Reshaping a nanobody against Helicobacter pullorum FliJ

An arginine stands among leucines, isoleucines and a phenylalanine on a helical face of the flagellar protein FliJ from Helicobacter pullorum, placing a positive charge in otherwise oily surroundings. This protein, or possibly one domain of it, was the target, and the binder was a nanobody. Every structure and every statement about binding here comes from computational prediction, not from measurement.

Target sequence: MLETNFKSILKKQEFLLQARLQLIENTQNAQSLLSQLEESKKIIALQEKILSQSKSQLQNGIININDFISDINRLYLLKLEHNYQEIEALMQIFKIRQNLNEWETLYKDL

Starting nanobody: QVQLQESGGGLVQPGGSLRLSCAASGDLSNIAAVGWYRQAPGHQRELVAVKLSSGVTPYTESVKGRFTISRDNARKMVYLQMNSLKPEDTAVYYCNALKILSGAEEADVYDYWGQGTQVTVSS

Here is the predicted structure of the unmutated complex.
């Protein structure tokens, strides 16, 4: 009887520790990704300004078409990376939500 | 602390529209996500829509194309525009905010909920 109760308590405490460690990891990942997304917005905005300047320079014969296409391709790749980071951040937020639900359920049982 | 208050629920006919509002107050720094959840009688609370601080807005499949989540930071409001409402959309709708604070060795995660607003879609 007492030994069975101790085993049940220990198993719940072990699960809560694992849930807490997972929550810490997901939280750190989410914050890193959200910070990277803010920096990515700034980089994209700068590249958009570069592309606008490159369009004028192409019209005035200062750069060639290959230089202009290179600037377009760089902007496209930056936006793709940004979109990927947004999806990753969403996944971390959902993992945090799932973890909080499991944590609350076990806490009520204790 | 964050306080959330929903409004805009009510009775509507199938095919109708409602706009839910969530007024937020308190310390709104570090909000990583805001969202709407719903709970029908006899069912578990389920996700309807989430808006990340980055702007990503996933919806549950059954509401895609009909519901739109939006956020007005100046007015501290979160909205859920619900169009083409169906009887299965009948539920209590809850506003949620998830705050994430950085800690090297500890996760500071705060989960805030409103009191809910009833939406009833009835012919």
């Amino acid at each position: 009887m007492l030994e069975t109760n101790f085993k049940s308590i220990l198993k719940k405490q072990e699960f809560l520790l694992q849930a807490r460690l997972q929550l810490i990891e997901n939280t750190q990942n989410a914050q890193s990704l959200l910070s990277q997304l803010e920096e990515s917005k700034k980089i994209i905005a700068l590249q958009e300004k570069i592309l606008s300047q490159s369009k004028s320079q192409l019209q005035n014969g200062i750069i060639n078409i290959n230089d202009f296409i290179s600037d377009i391709n760089r902007l496209y790749l930056l936006k793709l990376e940004h979109n990927y980071q947004e999806i990753e951040a969403l996944m971390q937020i959902f993992k945090i939500r799932q973890n909080l639900n499991e944590w609350e359920t076990l806490y009520k049982d204790l | 602390q964050v306080q959330l208050q929903e409004s805009g629920g009510g009775l509507v006919q199938p095919g109708g529209s409602l706009r839910l509002s969530c007024a937020a107050s308190g310390d709104l720094s570090n909000i990583a996500a805001v969202g709407w959840y719903r709970q029908a009688p006899g069912h578990q609370r389920e996700l309807v829509a989430v808006k990340l601080s980055s702007g990503v807005t996933p919806y549950t499949e059954s509401v895609k194309g009909r519901f739109t989540i939006s956020r007005d930071n100046a007015r501290k409001m979160v909205y859920l525009q619900m169009n083409s409402l169906k009887p299965e959309d009948t539920a209590v709708y809850y506003c949620n905010a998830l705050k994430i604070l950085s800690g090297a060795e500890e996760a500071d995660v705060y989960d805030y909920w409103g009191q809910g607003t009833q939406v009833t879609v009835s012919s």

Residues are numbered sequentially along each chain, without an antibody numbering scheme. Each round mutated the current lead, the best design up to that point, and was judged against it. The starting nanobody could not be placed reliably on FliJ.

Round 1 tested D111W in the nanobody's CDR3, and predicted binding was reduced. A small acid gave way to a large aromatic ring, but neither version had a dependable pose, so no contact could explain the difference.

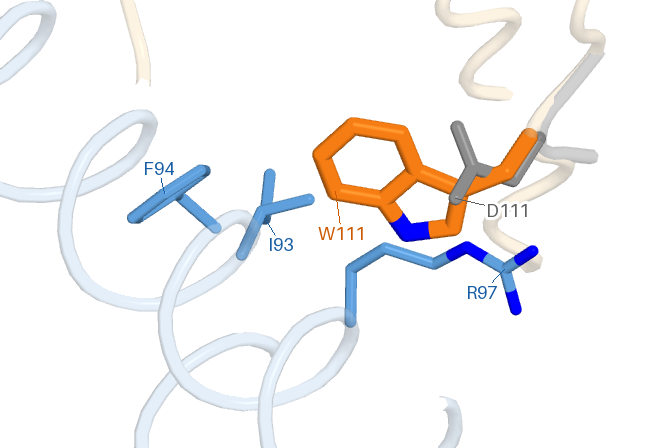
D111W near target I93, F94 and R97, with the old binder laid onto the new pose; the old side chain is gray, the new one orange and the target's residues blue. Throughout, dashed lines are the polar contacts of just the one model drawn; the text counts only contacts that most of the models share.

Round 2 tried D111T, which was disfavored by the calculation. Threonine kept the position small and polar while removing its charge. The binding mode stayed unresolved, and the mutation was dropped.

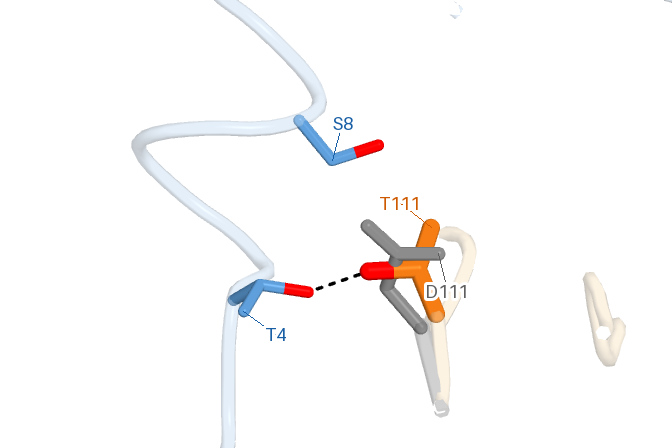
D111T near target T4 and S8, with the old binder laid onto the new pose.

In round 3, A32L in CDR1 had a negative predicted effect. Leucine offered more hydrophobic surface than alanine, yet the nanobody still found no well-defined position on the target.

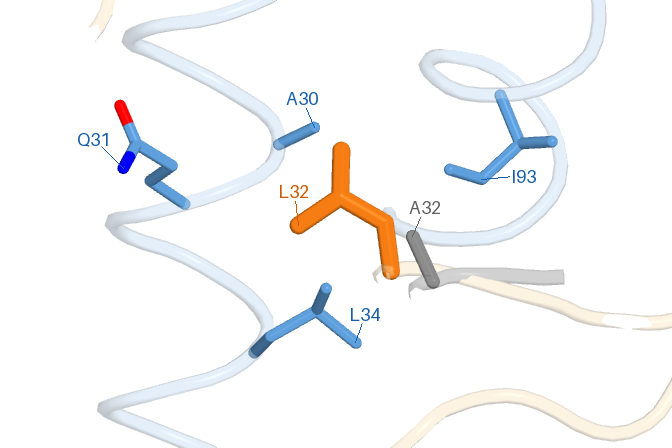
A32L with target A30, Q31, L34 and I93.

Round 4 introduced I100S in CDR3, which was expected to reduce affinity. It exchanged a branched hydrocarbon for a small hydroxyl-bearing side chain. With both poses uncertain, the cause could not be traced, and the starting sequence remained the current lead.

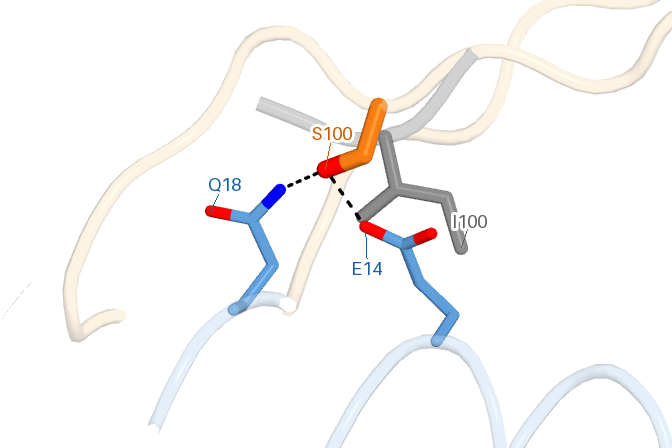
I100S near target E14 and Q18, with the old binder laid onto the new pose.

Round 5 made the CDR3 mutation V109A, and predicted binding was improved. The nanobody now adopted a definite pose, with A109 resting against target L100. A methyl group may fit beside that leucine where a branched valine would crowd it, although there was no reliable earlier pose for comparison. The V109A design became the current lead.

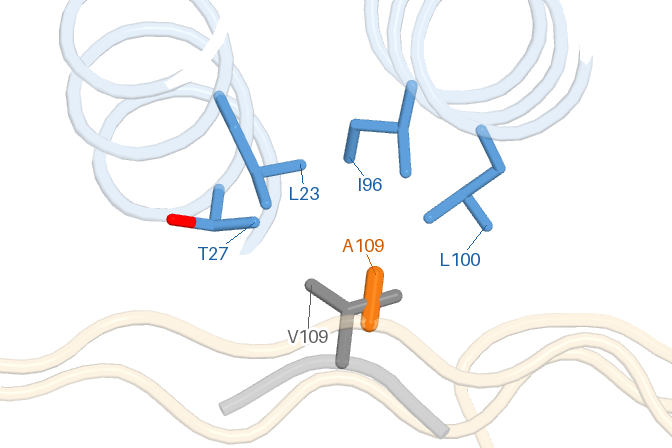
V109A with target L23, T27, I96 and L100.

Round 6 tested D111L, and the predicted effect was strongly negative. In the current lead, the nanobody's D111 formed a salt bridge with target R97 and lay against target L100. With leucine, the pose became uncertain again. Leucine could in principle pack against another leucine, but it cannot pair with an arginine's charge, which suggests that the salt bridge was the more valuable contact.

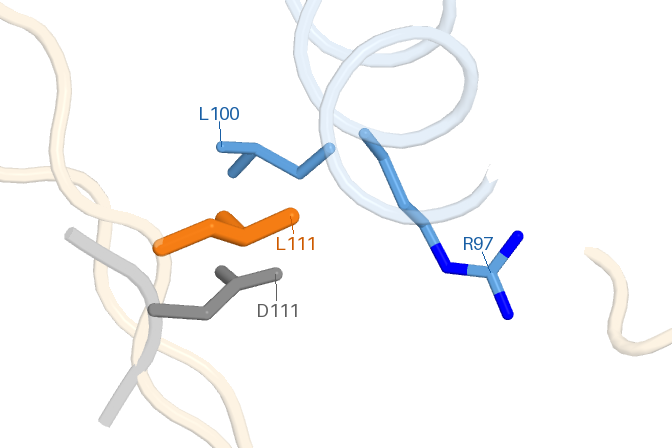
D111L with target R97 and L100.

With G103K in round 7, predicted binding was essentially unchanged. This CDR3 glycine had only grazed target Q28, and the lysine made no lasting contact, although the nanobody's A107 gained one with target T27. A side chain with no partner probably has little to offer, and the mutation was not kept.

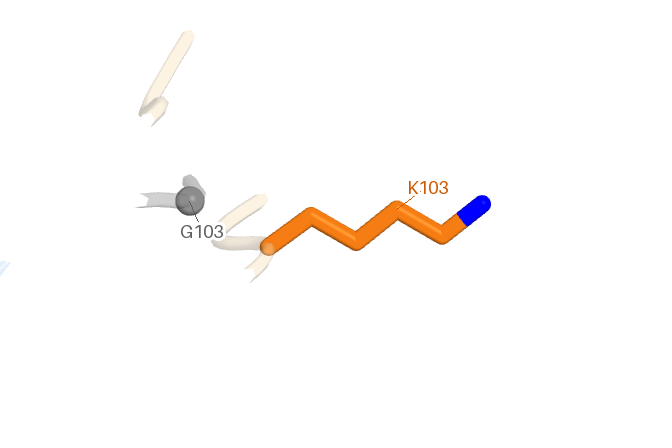
G103K, with no target residue close enough to be drawn.

Round 8 tried S102R, also in CDR3, and the calculation disfavored it. The serine had nestled against target Q31 and hydrogen-bonded to it, whereas the arginine variant had no trustworthy pose. Arginine can donate hydrogen bonds too, but it was probably too long to do so at the short range that suited serine.

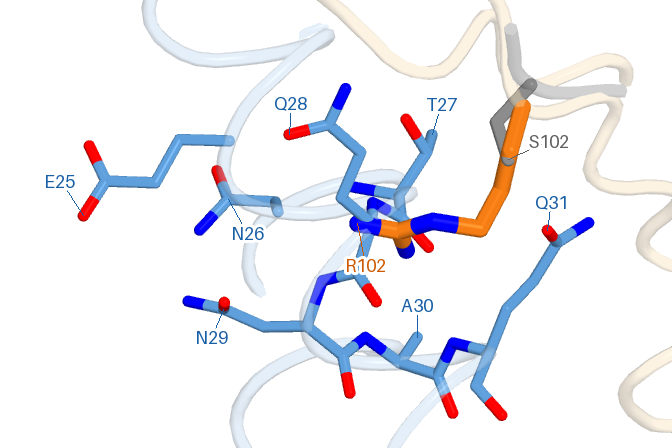
S102R with the target stretch from E25 to Q31, the variant laid onto the earlier design's pose.

Round 9 brought A32Y, and predicted binding was greatly improved. The CDR1 alanine had scarcely reached target L34 and I93. Tyrosine packed against both, as well as A30 and Q31, and hydrogen-bonded to the backbone of target A30. Nearby contacts shifted: the nanobody's L47 and V50 met target L90, V50 left F94, L52 left L90, and S54 moved from L37 to E38.

The ring apparently filled space between helices while its hydroxyl found a polar partner. Leucine at this position had no such hydroxyl, but it was tested before V109A, so the comparison is imperfect. A32Y joined V109A in the current lead.

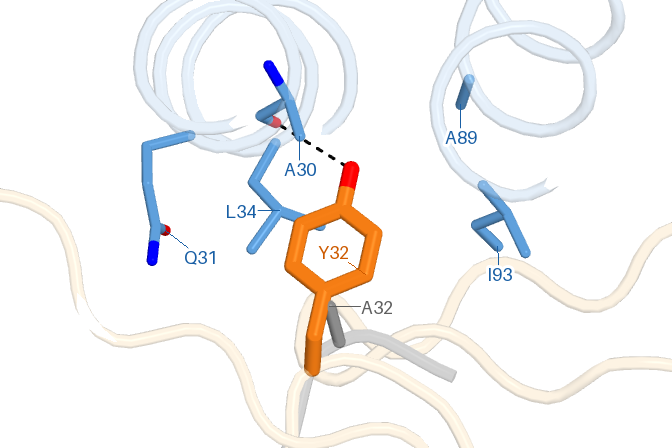
A32Y with target A30, Q31, L34, A89 and I93.

Round 10 combined V56Y/G103Y/D108E, a set expected to enhance affinity. In CDR2, V56 had touched target K41 and E86, while Y56 kept only E86. In CDR3, Y103 lost the backbone hydrogen bond that glycine had by then formed with target Q28, and E108 gave up the aspartate's faint contact with target L23 and T27. Neither held a stable contact of its own.

Elsewhere, the nanobody's Y32 switched its hydrogen bond from the backbone of target A30 to that of A89. Its A33 gained contact with I93 and its L52 with A89, while L47 left L90 and S54 left E38. The mutated residues' own contacts did not explain the gain, which may have come from this reseating. No single mutation could be credited, and all three were carried forward.

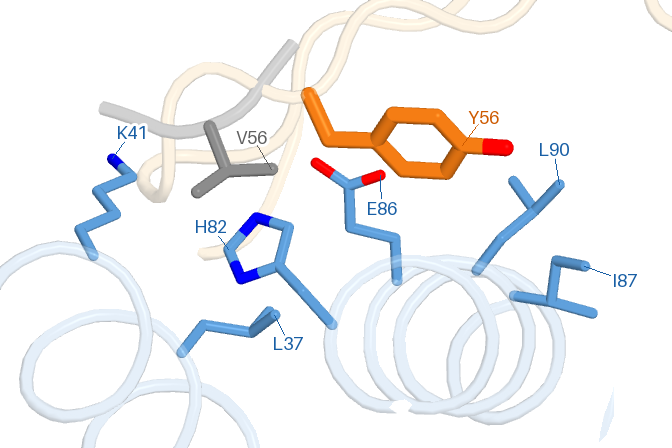
V56Y with target L37, K41, H82, E86, I87 and L90.

Round 11 tested D111E, and predicted binding was reduced. Like aspartate, glutamate packed against target R97 and formed a salt bridge with it. Around it, the nanobody's W113 lost contact with R97 and V50 with L90, while Y37 gained packing against R97 and L52 against I93. The extra methylene may have disturbed the fit around the arginine, so the charge alone did not seem sufficient. Aspartate stayed.

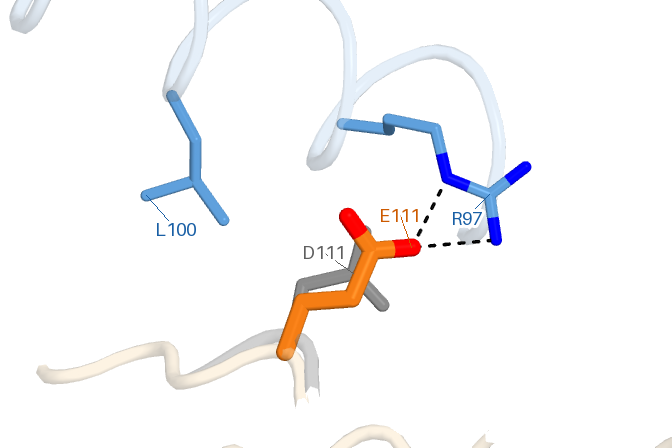
D111E with target R97 and L100.

In round 12, Y32S/L52I/I100L was strongly disfavored by the calculation. The nanobody's S32 merely brushed target L34 and I93, losing the tyrosine's contact with A30 and its hydrogen bond to A89. In CDR2, I52 touched target I93 instead of A89 and L90. The nanobody's L100 retained target T27 and Q31, adding I96 and a backbone hydrogen bond to Q31.

Among the unchanged nanobody residues, V50 left L90 as Y56 reached it, Y37 packed against R97, and D111 shifted its packing from R97 to target L100. Losing the aromatic ring is a plausible cause, given round 9, but the mutations were not tested separately. None was kept.

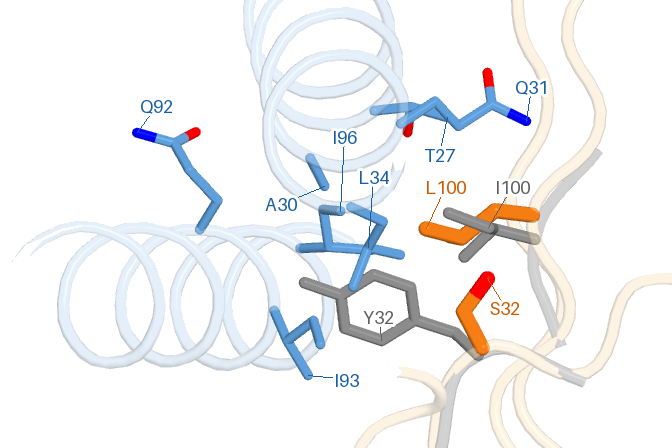
I100L and Y32S with target T27, A30, Q31, L34, Q92, I93 and I96.

Round 13 tried D111G, which was expected to reduce affinity sharply. Glycine removed the side chain that had packed against target R97 and paired with its charge, and the pose was no longer dependable. Since both this smallest residue and the bulkier leucine had fared much worse than glutamate, the acid itself seemed to matter most, and its length next.

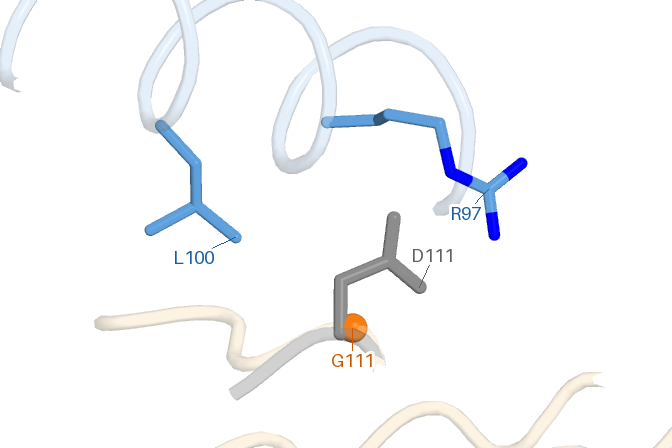
D111G with target R97 and L100, the variant laid onto the earlier design's pose.

Round 14 introduced N96H at the base of CDR3, with a negative predicted effect. The nanobody's asparagine had hydrogen-bonded to target R97, but histidine made only glancing contact. Packing of D111 against R97 and of V50 against L90 also disappeared. The larger, rigid ring probably could not put an acceptor where the amide had held one, and it was set aside.

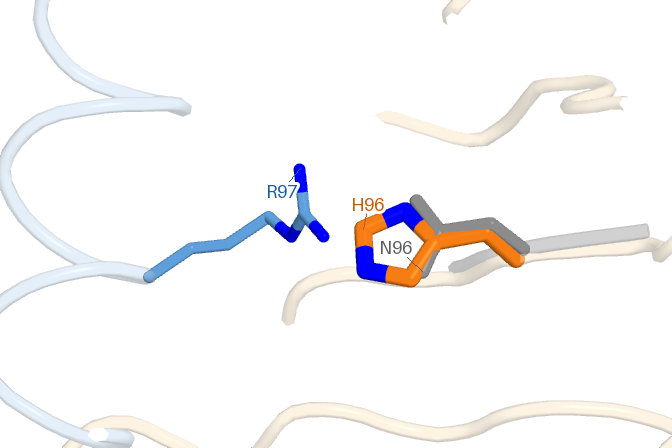
N96H with target R97.

Round 15 combined S53D/Y56F/E106D and left predicted binding about the same. In CDR2, D53 packed against target L34, which serine had hardly reached, and F56 kept target E86 while adding I87. In CDR3, the shorter D106 preserved the salt bridge with target R20. These positions appeared tolerant, although opposing effects could have cancelled. The added contacts brought no clear predicted benefit, so the current lead stood.

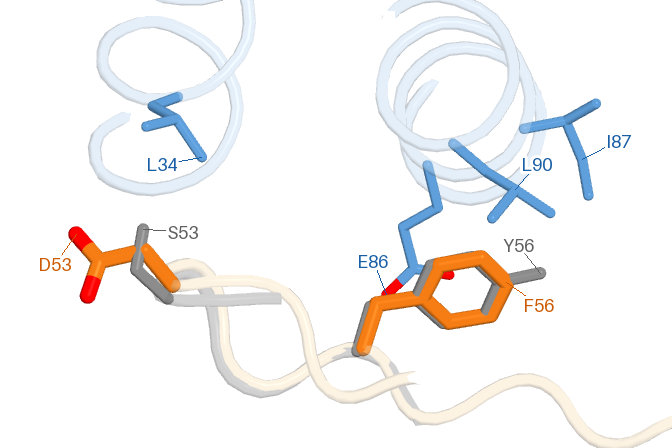
Y56F and S53D with target L34, E86, I87 and L90.

Round 16 tested N96I, and predicted binding was greatly reduced. Isoleucine's side chain could not replace the hydrogen bond to target R97, and the nanobody lost its well-defined pose. Together with the histidine result, this suggested a need for a compact, polar acceptor beside the arginine.

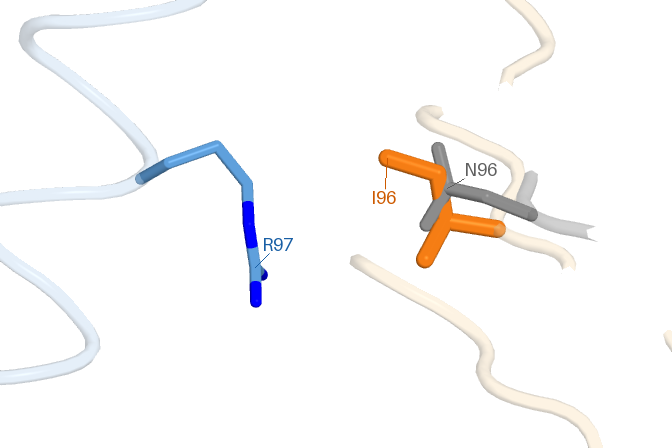
N96I with target R97.

The best design overall was the lead from round 10, carrying A32Y/V56Y/G103Y/D108E/V109A. Its predicted binding was greatly improved over the start, and its interface was modelled with confidence.

Final nanobody: QVQLQESGGGLVQPGGSLRLSCAASGDLSNIYAVGWYRQAPGHQRELVAVKLSSGYTPYTESVKGRFTISRDNARKMVYLQMNSLKPEDTAVYYCNALKILSYAEEAEAYDYWGQGTQVTVSS

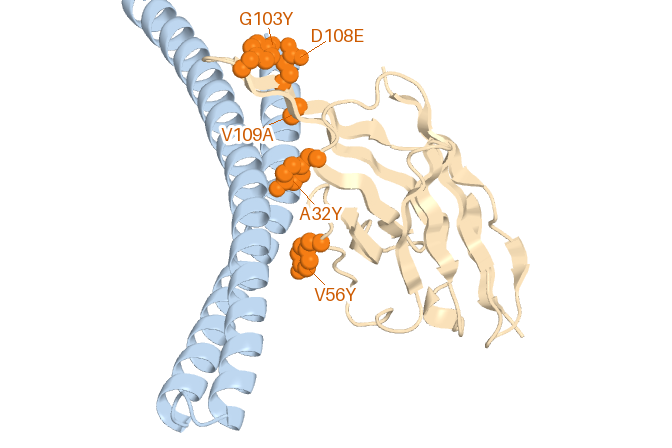
The whole final complex, with the target pale blue, the binder pale orange and the side chains that differ from the start as orange spheres.

Above all, the predictions favored a closely fitted polar setting for target R97: aspartate at nanobody position 111 for the salt bridge and asparagine at 96 for a hydrogen bond. The framework completed it, with Y37 hydrogen-bonding to the arginine and W113 packing against it. They also favored tyrosine at 32, spanning target A30, L34 and I93 and bonding to the backbone of A89, and a small alanine at 109 against target L100.

Hydrophobic nanobody residues supported these anchors in the model, with L47 on target F94, V50, L52 and P58 on L90, and A33 and L98 on I93. The nanobody's I100 lay against target T27 and Q31, and an acid of either length at 106 paired with target R20. The calculations disfavored removing or lengthening the acid at 111, putting histidine or isoleucine at 96, and replacing serine 102 with arginine, and they gave no reason to shrink the tyrosine at 32.